# Nanobody recognition of a host cell attachment-required protein

The target was the host cell attachment-required protein of unclassified Gammaproteobacteria, possibly a single domain of it.

Target sequence: MSIWVLVADASRVRLFKALKRNGPLEELRDWTHPESRLHESDLVTDGGGSNSGPGGRHGVAADPVHKPAEAERFAHELVQDLEKARSEGAFSRIYLVASPKVLGLLRKQASTELFDRVSGEIAKDLTTHSAEEIRKQLPPHL

Starting nanobody, numbered sequentially along the chain: QVQLQESGGGLVQPGGSLRLSCAASGTSSRSIVMGWYRQAPGKERELVASILGSRFIKYAESVEGRFTISRDNVKNTLYLQMNSLKPEDTAMYYCRDEIGESWGQGTQVTVSS

Predicted starting complex, target first:
Amino acid sequence: MSIWVLVADASRVRLFKALKRNGPLEELRDWTHPESRLHESDLVTDGGGSNSGPGGRHGVAADPVHKPAEAERFAHELVQDLEKARSEGAFSRIYLVASPKVLGLLRKQASTELFDRVSGEIAKDLTTHSAEEIRKQLPPHL
Amino acid sequence: QVQLQESGGGLVQPGGSLRLSCAASGTSSRSIVMGWYRQAPGKERELVASILGSRFIKYAESVEGRFTISRDNVKNTLYLQMNSLKPEDTAMYYCRDEIGESWGQGTQVTVSS
Repeated sequence: MSIWVLVADASRVRLFKALKRNGPLEELRDWTHPESRLHESDLVTDGGGSNSGPGGRHGVAADPVHKPAEAERFAHELVQDLEKARSEGAFSRIYLVASPKVLGLLRKQASTELFDRVSGEIAKDLTTHSAEEIRKQLPPHL
Repeated sequence: QVQLQESGGGLVQPGGSLRLSCAASGTSSRSIVMGWYRQAPGKERELVASILGSRFIKYAESVEGRFTISRDNVKNTLYLQMNSLKPEDTAMYYCRDEIGESWGQGTQVTVSS
């Protein structure tokens, strides 16, 4: 009985587990999608970016200039990872928390099998919120 | 259950580079969440880097900009490229299947002047 709560924006993914249906969330890990930052800077040298292919660059802002194709690529890759996690039995139920735009992109790409595991959605970007704040927005019984 | 085997450790001078490898084998399942950890003598094991799938990545603050985690789906291998190594990077390095909670045997990295 593994319950996942996945919180995302267009560049960051936070994953939480709930050990009990009425218990608190425990954050497992957060990750970022480095291509979002590299792609924005690939027009310059590679000091902190990859505008010309190879690239060092700095991530100055958290996703200020993402193009629509990049959000679709983010969602596509995230759904593929969730489908793989589902097929490997990593979770039995999942809650998705993201802006309406990101949720729409995830739904567009998810299989019927993944949809069957989605127990709820919150159409808000809560990536900067605490586990406790996120938990309060979810049903008392997950 | 995934079986993990690290390699690529060794002795290197400060400023040098090493590339660690972690071969994953076992059942037909592959772990979707993998990580590299390290443990120096007398210290607790700590996260160095983690990857979800192939592109969602997290680094410890102390290694960001110097280390790169990656995955080769053809070879089923997780990598850690370590550049600009410092004496404080000296530790036993382990890969981990974060979902299955399986550890590799570890590979020693020693950075000494």

All structures and binding effects described here came from computational prediction, not from experiment.

## Valine in place of Ile32

With valine in place of Ile32, in the binder's CDR1, predicted engagement persisted essentially unchanged, and the parent was kept. Like isoleucine, valine lay against the target's helical residues Asp81, Lys84 and Ala85, while binder Ser29 gained contact with target Glu88. Both side chains branch at the β-carbon, which may explain the similar fit.

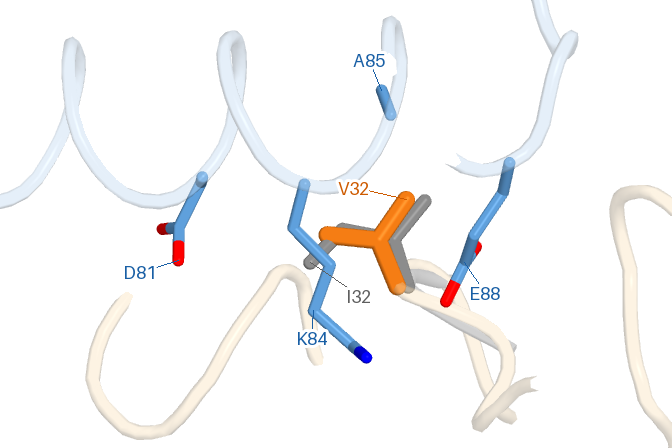
Valine in place of Ile32 near target Asp81, Lys84, Ala85 and Glu88, with the old side chain gray, the new one orange and target residues blue. Throughout, dashed lines are the polar contacts of just the one model drawn; the text goes by what most predictions agree on, which may be fewer bonds.

## Phenylalanine in place of Lys58

Phenylalanine in place of Lys58, in CDR2, greatly weakened predicted binding. Lysine had stretched along the target's strand residues Arg29, Asp30 and Trp31, forming a salt bridge with Asp30. The rigid, uncharged ring only grazed Asp30 and Trp31, apparently adding bulk without useful contact.

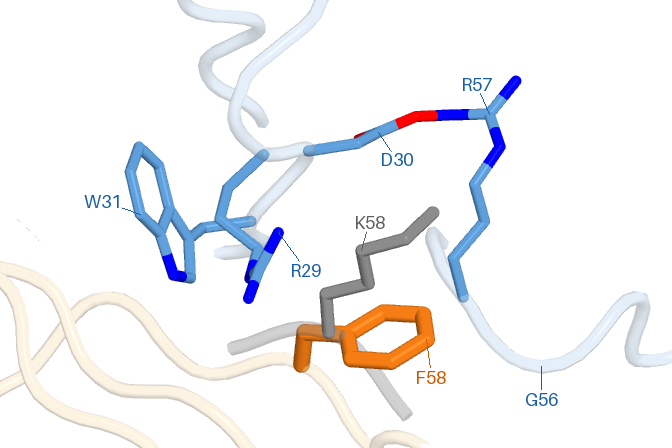
Phenylalanine in place of Lys58, with target Arg29, Asp30 and Trp31.

## Tyrosine in place of Ile32

With tyrosine in place of Ile32, modelled engagement faded sharply. The variant could not be placed reliably on the target, so its contacts were unknown. The ring was plausibly too large for the space beside the helix.

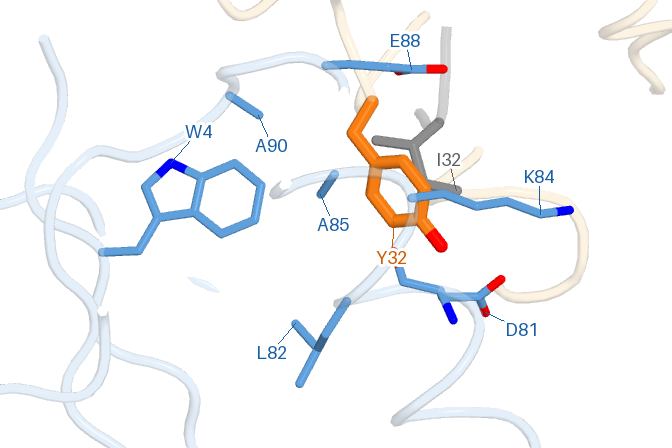
Tyrosine in place of Ile32, with target Asp81, Lys84, Ala85 and Glu88.

## Leucine in place of Ile32

Leucine in place of Ile32 was expected to cost much affinity. It kept target Asp81 and reached Trp4 but left Lys84 and Ala85, and binder Arg55 came near the like-charged target Arg73. Because leucine is an isomer of isoleucine, shape seemed to matter more than hydrophobicity.

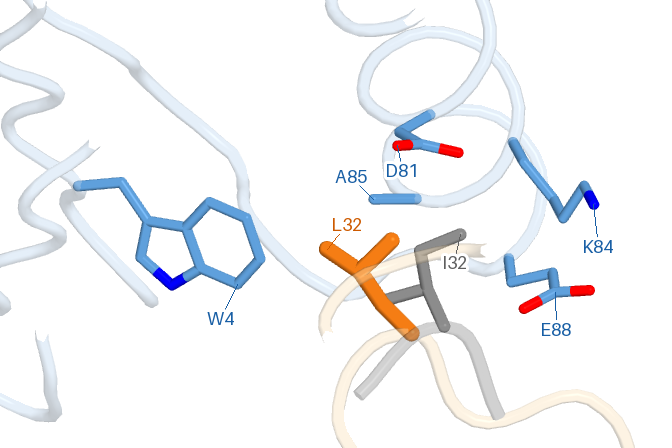
Leucine in place of Ile32, with target Trp4, Asp81, Lys84 and Ala85.

## Isoleucine in place of Val33

With isoleucine in place of Val33, in CDR1, computed binding was better, and the variant became the parent. Both residues rested against target Trp31. The extra carbon may have filled the space beside the indole ring more completely.

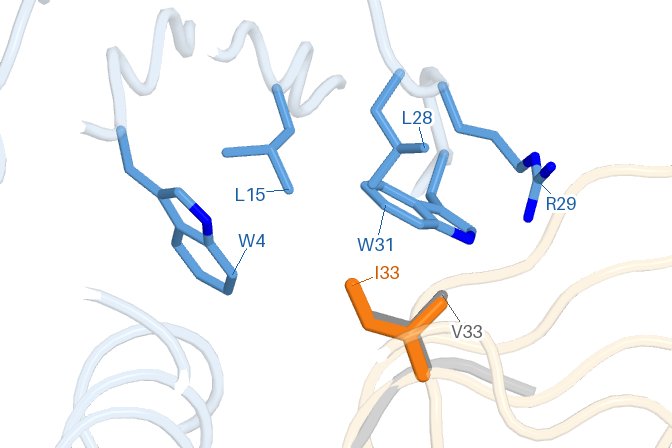
Isoleucine in place of Val33, with target Trp4, Leu15 and Trp31.

## Leucine in place of Ile32, alongside Ile33

Tried on the new parent, leucine in place of Ile32 underperformed it in the prediction. Leucine held target Asp81 and Ala85 but gave up Lys84 and a backbone hydrogen bond to Glu88 that this parent had acquired. Added contact between binder Glu98 and target Arg29 evidently did not compensate.

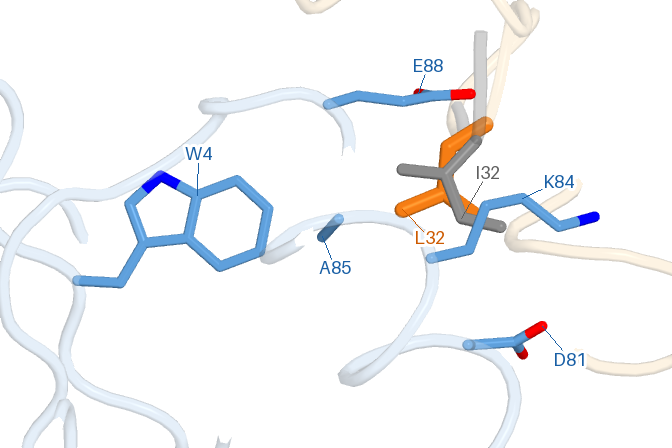
Leucine in place of Ile32, with target Asp81, Lys84, Ala85 and Glu88.

## Methionine in place of Ile51 and Leu52

With methionine in place of both Ile51 and Leu52, in CDR2, predicted engagement waned markedly. Position 51 still only brushed target Trp31, while Met52 kept leucine's contact with that ring and added Asp81. These contacts did not explain the decline.

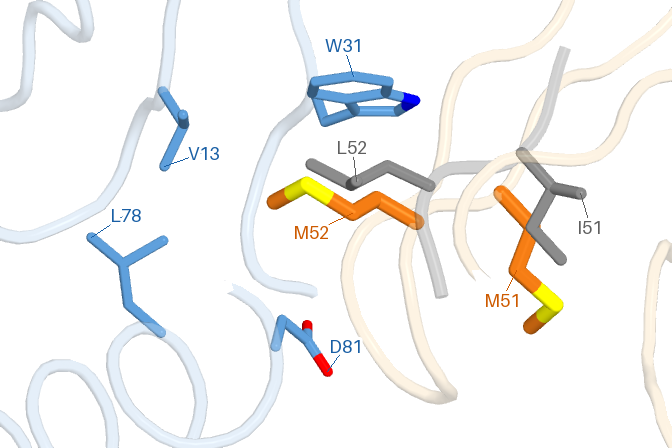
Methionine in place of Ile51 and Leu52, with target Trp31 and Asp81.

## Glutamate in place of Ser31, alanine in place of Ile32

Glutamate in place of Ser31 with alanine in place of Ile32 severely weakened modelled binding. Glu31 made a backbone hydrogen bond to target Glu88, which serine had merely skimmed. Ala32 kept its own bond to Glu88 and its contact with Ala85, but lost Asp81 and Lys84. Reduced packing, neighboring negative charges or both could have been responsible.

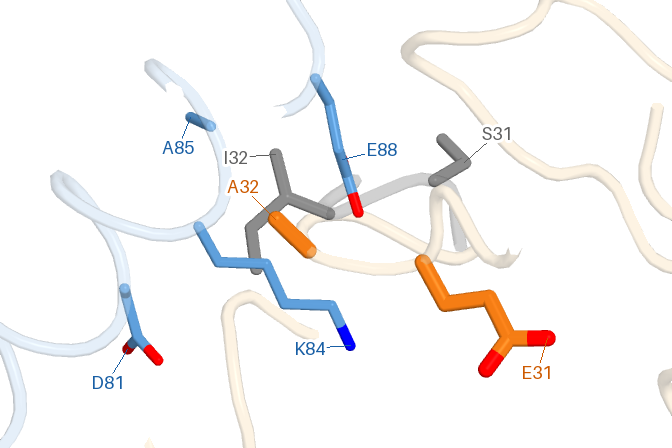
Alanine in place of Ile32 and glutamate in place of Ser31, with target Asp81, Lys84, Ala85 and Glu88.

## Isoleucine in place of Leu52, serine in place of Phe56

With isoleucine in place of Leu52 and serine in place of Phe56, computed engagement fell steeply, and no dependable binding mode emerged. In the parent, Leu52 had leaned on target Trp31, and Phe56, also in CDR2, had nestled among target Val13, Trp31, His33, Phe74, Glu77 and Leu78. Small, polar serine probably could not fill that largely hydrophobic pocket, although the replacements were not tested separately.

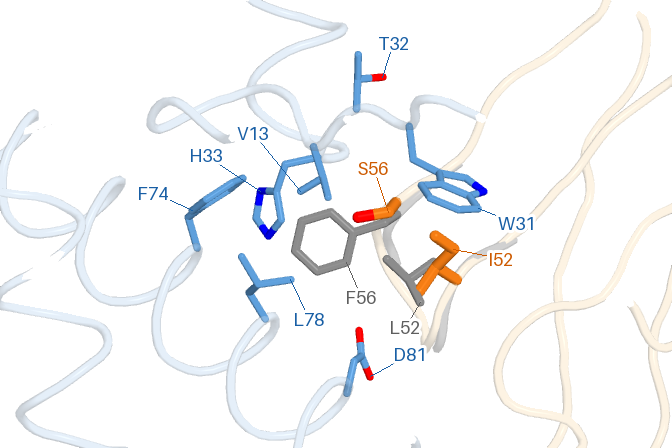
Serine in place of Phe56 and isoleucine in place of Leu52, laid onto the parent's pose, with target Val13, Trp31, His33 and Phe74.

## Leucine in place of Arg30, glycine in place of Lys58

The variant with leucine in place of Arg30, in CDR1, and glycine in place of Lys58 was predicted to gain affinity and became the parent. Position 30 remained at the fringe of target Glu88. Glycine surrendered the salt bridge to target Asp30, which was therefore dispensable in this combination. Binder Ile99 traded target Trp4 for Glu88, and binder Ser50 lost its packing against target Arg29. The contacts offered no clear reason for the gain, and neither replacement could be credited alone.

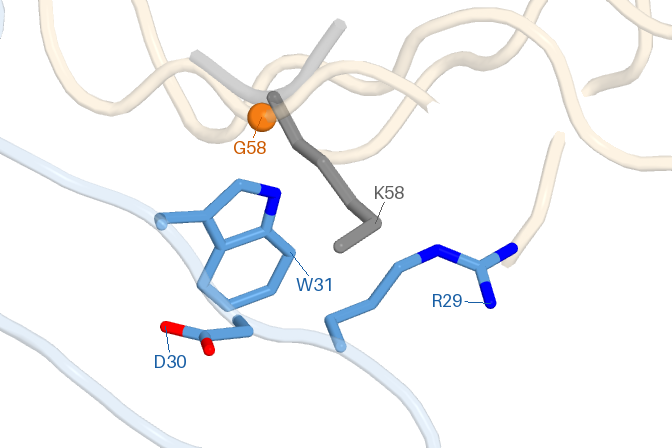
Glycine in place of Lys58, with target Arg29, Asp30 and Trp31.

## Tyrosine in place of Ile57

With tyrosine in place of Ile57, in CDR2, computed binding was essentially unaffected, and the parent stood. The main-chain pairing with target Thr32 survived, while a further hydrogen bond to Thr32 gave way to contact with Pro34. A residue that binds through its backbone can often tolerate a different side chain.

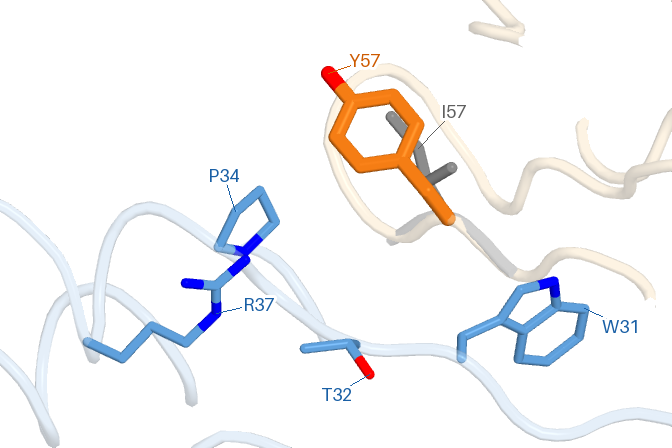
Tyrosine in place of Ile57, with target Thr32, Pro34 and Arg37.

## Isoleucine in place of Leu52, leucine in place of Phe56

Isoleucine in place of Leu52 with leucine in place of Phe56 fell far short of the parent in the prediction and gave no trustworthy pose. Leucine is hydrophobic but lacks the broad, flat face that Phe56 had offered the pocket. Ile52, shared with the earlier serine variant, might equally have disturbed the parent's contacts with target Trp31 and Asp81.

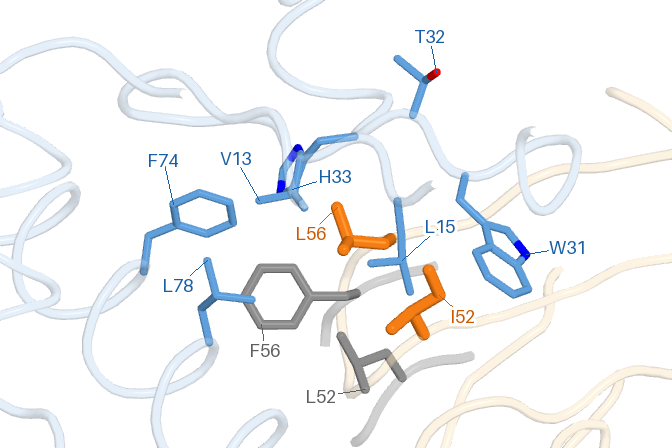
Leucine in place of Phe56 and isoleucine in place of Leu52, with target Val13, Trp31, His33 and Phe74.

## Leucine in place of Gly53, isoleucine in place of Phe56

With leucine in place of Gly53, in CDR2, and isoleucine in place of Phe56, modelled engagement waned greatly, and the binder shifted. Leu53 pressed against target Asp81, which glycine had scarcely reached, and binder Ser54 hydrogen-bonded to it. Ile56 made only glancing contact with target Val13, Leu15 and Arg29. Hydrogen bonds from binder Ile57 to target Thr32 and from binder Ser50 to target Arg29 disappeared, suggesting that CDR2 had slipped out of register.

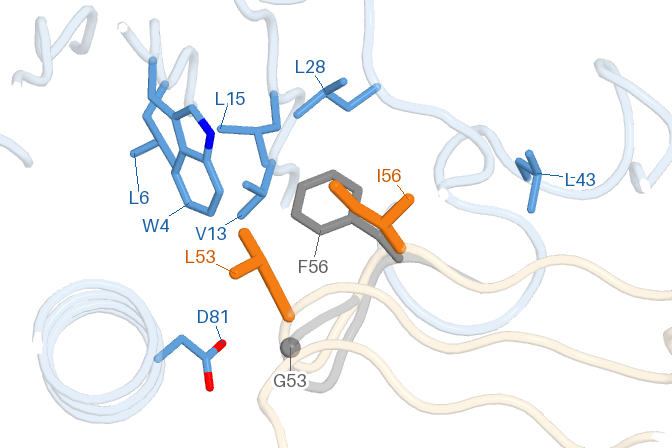
Isoleucine in place of Phe56 and leucine in place of Gly53, with the old binder laid onto the new pose near target Val13, Leu15 and Asp81.

## Leucine in place of Gly58

Leucine in place of Gly58 weakened predicted binding. Like glycine, it sat loosely by target Asp30 and Trp31, and it also brushed Arg29, but binder Ile57 lost a hydrogen bond to target Thr32. As with phenylalanine, hydrophobic bulk here seemed to earn little.

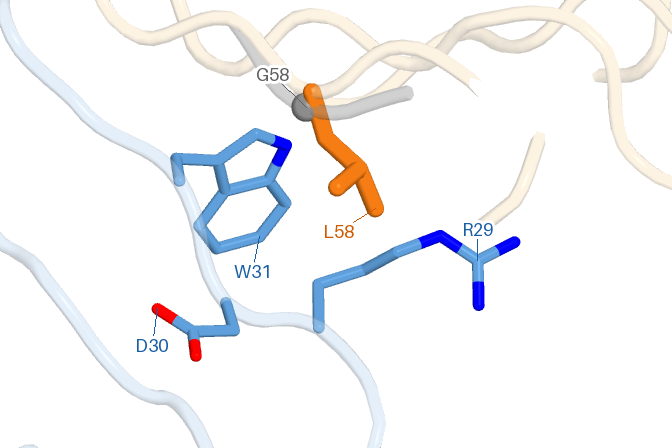
Leucine in place of Gly58, with target Arg29, Asp30 and Trp31.

## Phenylalanine in place of Ser31, asparagine in place of Gly53

With phenylalanine in place of Ser31 and asparagine in place of Gly53, computed engagement faded strongly. Phe31 only skirted target Lys84 and Glu88, and Asn53, like glycine, hardly met Asp81. Binder Arg55 gained packing against target Glu77, but binder Ser50 and Ile57 lost hydrogen bonds to target Arg29 and Thr32, and binder Ile99 left target Glu88. Either replacement may have strained its loop.

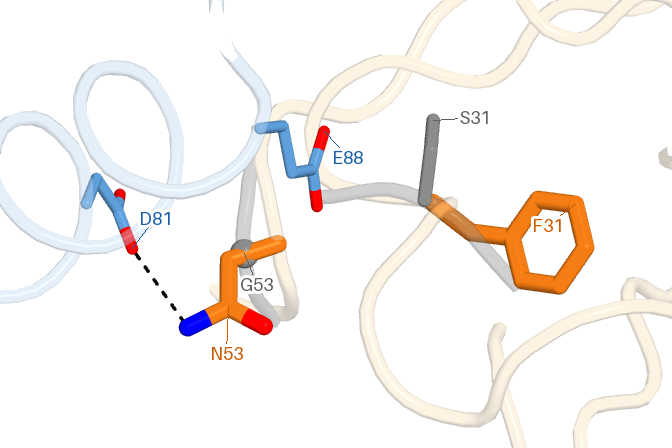
Asparagine in place of Gly53 and phenylalanine in place of Ser31, with target Asp81 and Glu88.

## Valine in place of Phe56, methionine in place of Gly58

Valine in place of Phe56 with methionine in place of Gly58 was expected to lose considerable affinity. Valine reached target Val13 and Trp31 but not His33, Phe74, Glu77 or Leu78, while methionine settled against Trp31. The underfilled pocket was the likelier cause, though methionine may have contributed.

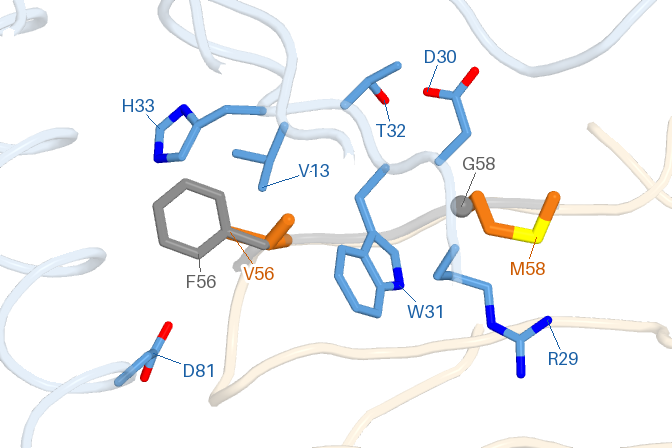
Valine in place of Phe56 and methionine in place of Gly58, with target Val13, Asp30, Trp31 and His33.

## Arginine in place of Ser31

With arginine in place of Ser31, predicted binding was about the same, and the parent was retained. Arginine made fuller contact with target Glu88 than serine had, but formed no salt bridge. The position probably lay at the rim, where a long, flexible side chain could be accommodated.

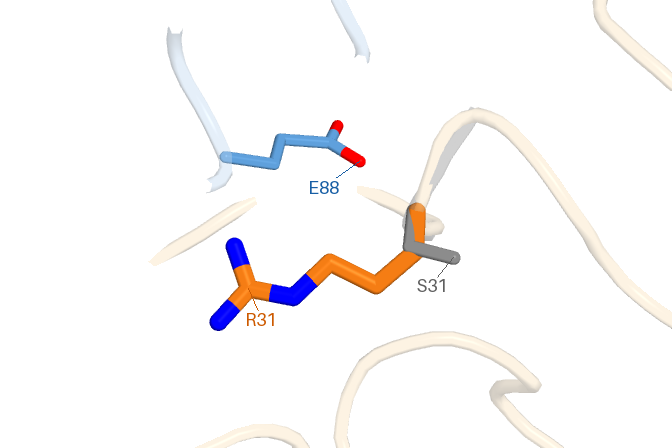
Arginine in place of Ser31, with target Glu88.

## Arginine in place of Gly53

In this round, arginine in place of Gly53 ranked far below the parent in predicted binding. Despite the opposite charge of nearby target Asp81, no credible pose was found. Together with the leucine and asparagine variants, this suggested that the loop needed glycine's small size or backbone freedom.

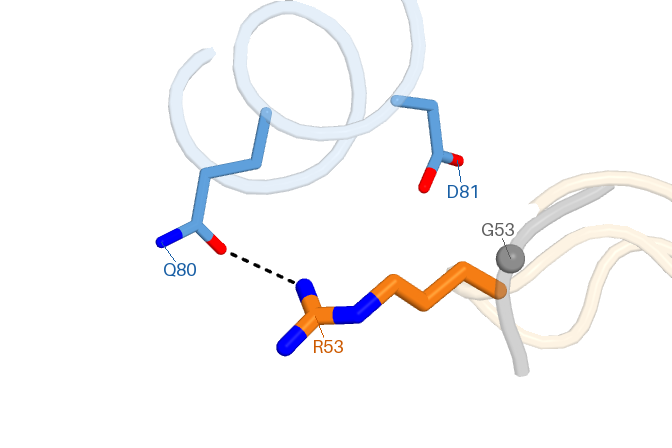
Arginine in place of Gly53, with target Gln80 and Asp81.

## What the predictions favored

The best design carried leucine in place of Arg30, isoleucine in place of Val33 and glycine in place of Lys58. It was predicted to bind better than the starting nanobody, with a confidently modelled interface.

Final sequence: QVQLQESGGGLVQPGGSLRLSCAASGTSSLSIIMGWYRQAPGKERELVASILGSRFIGYAESVEGRFTISRDNVKNTLYLQMNSLKPEDTAMYYCRDEIGESWGQGTQVTVSS

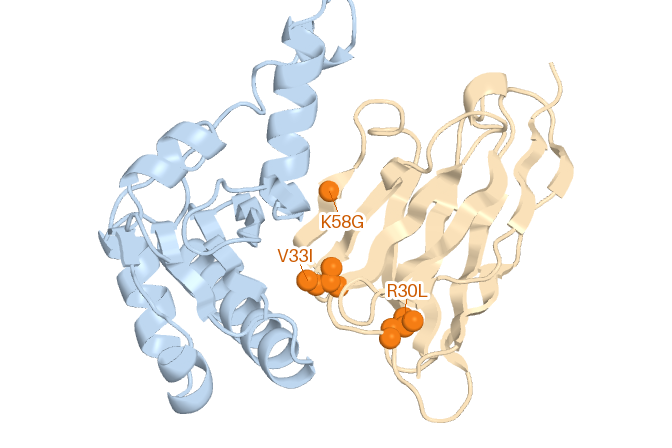
The final complex, with the target pale blue, the binder pale orange and side chains that differ from the start shown as orange spheres.

The predictions favored a hydrophobic center around target Trp31. Binder Phe56 filled the adjoining pocket, Ile33 and Leu52 flanked the indole, and Ile99 in CDR3 covered target Ala85, Glu88 and Ala90. Against the helix, binder position 32 preferred β-branched isoleucine or valine.

Polar contacts surrounded this center. Binder Tyr37, Ser50 and Glu98 engaged target Arg29, binder Arg55 formed a salt bridge with target Glu77, and the backbone of binder residue 57 paired with target Thr32. These partners were never replaced, apart from residue 57, which accepted tyrosine.

The models argued against leucine or tyrosine at binder position 32, hydrophobic bulk at 58 and side chains at 53. Every variant with a smaller residue at 56 also fared far worse, though always alongside another replacement. On this target, the predictions favored keeping Phe56 and Gly53 and fitting compact, branched side chains around Trp31 and the helix.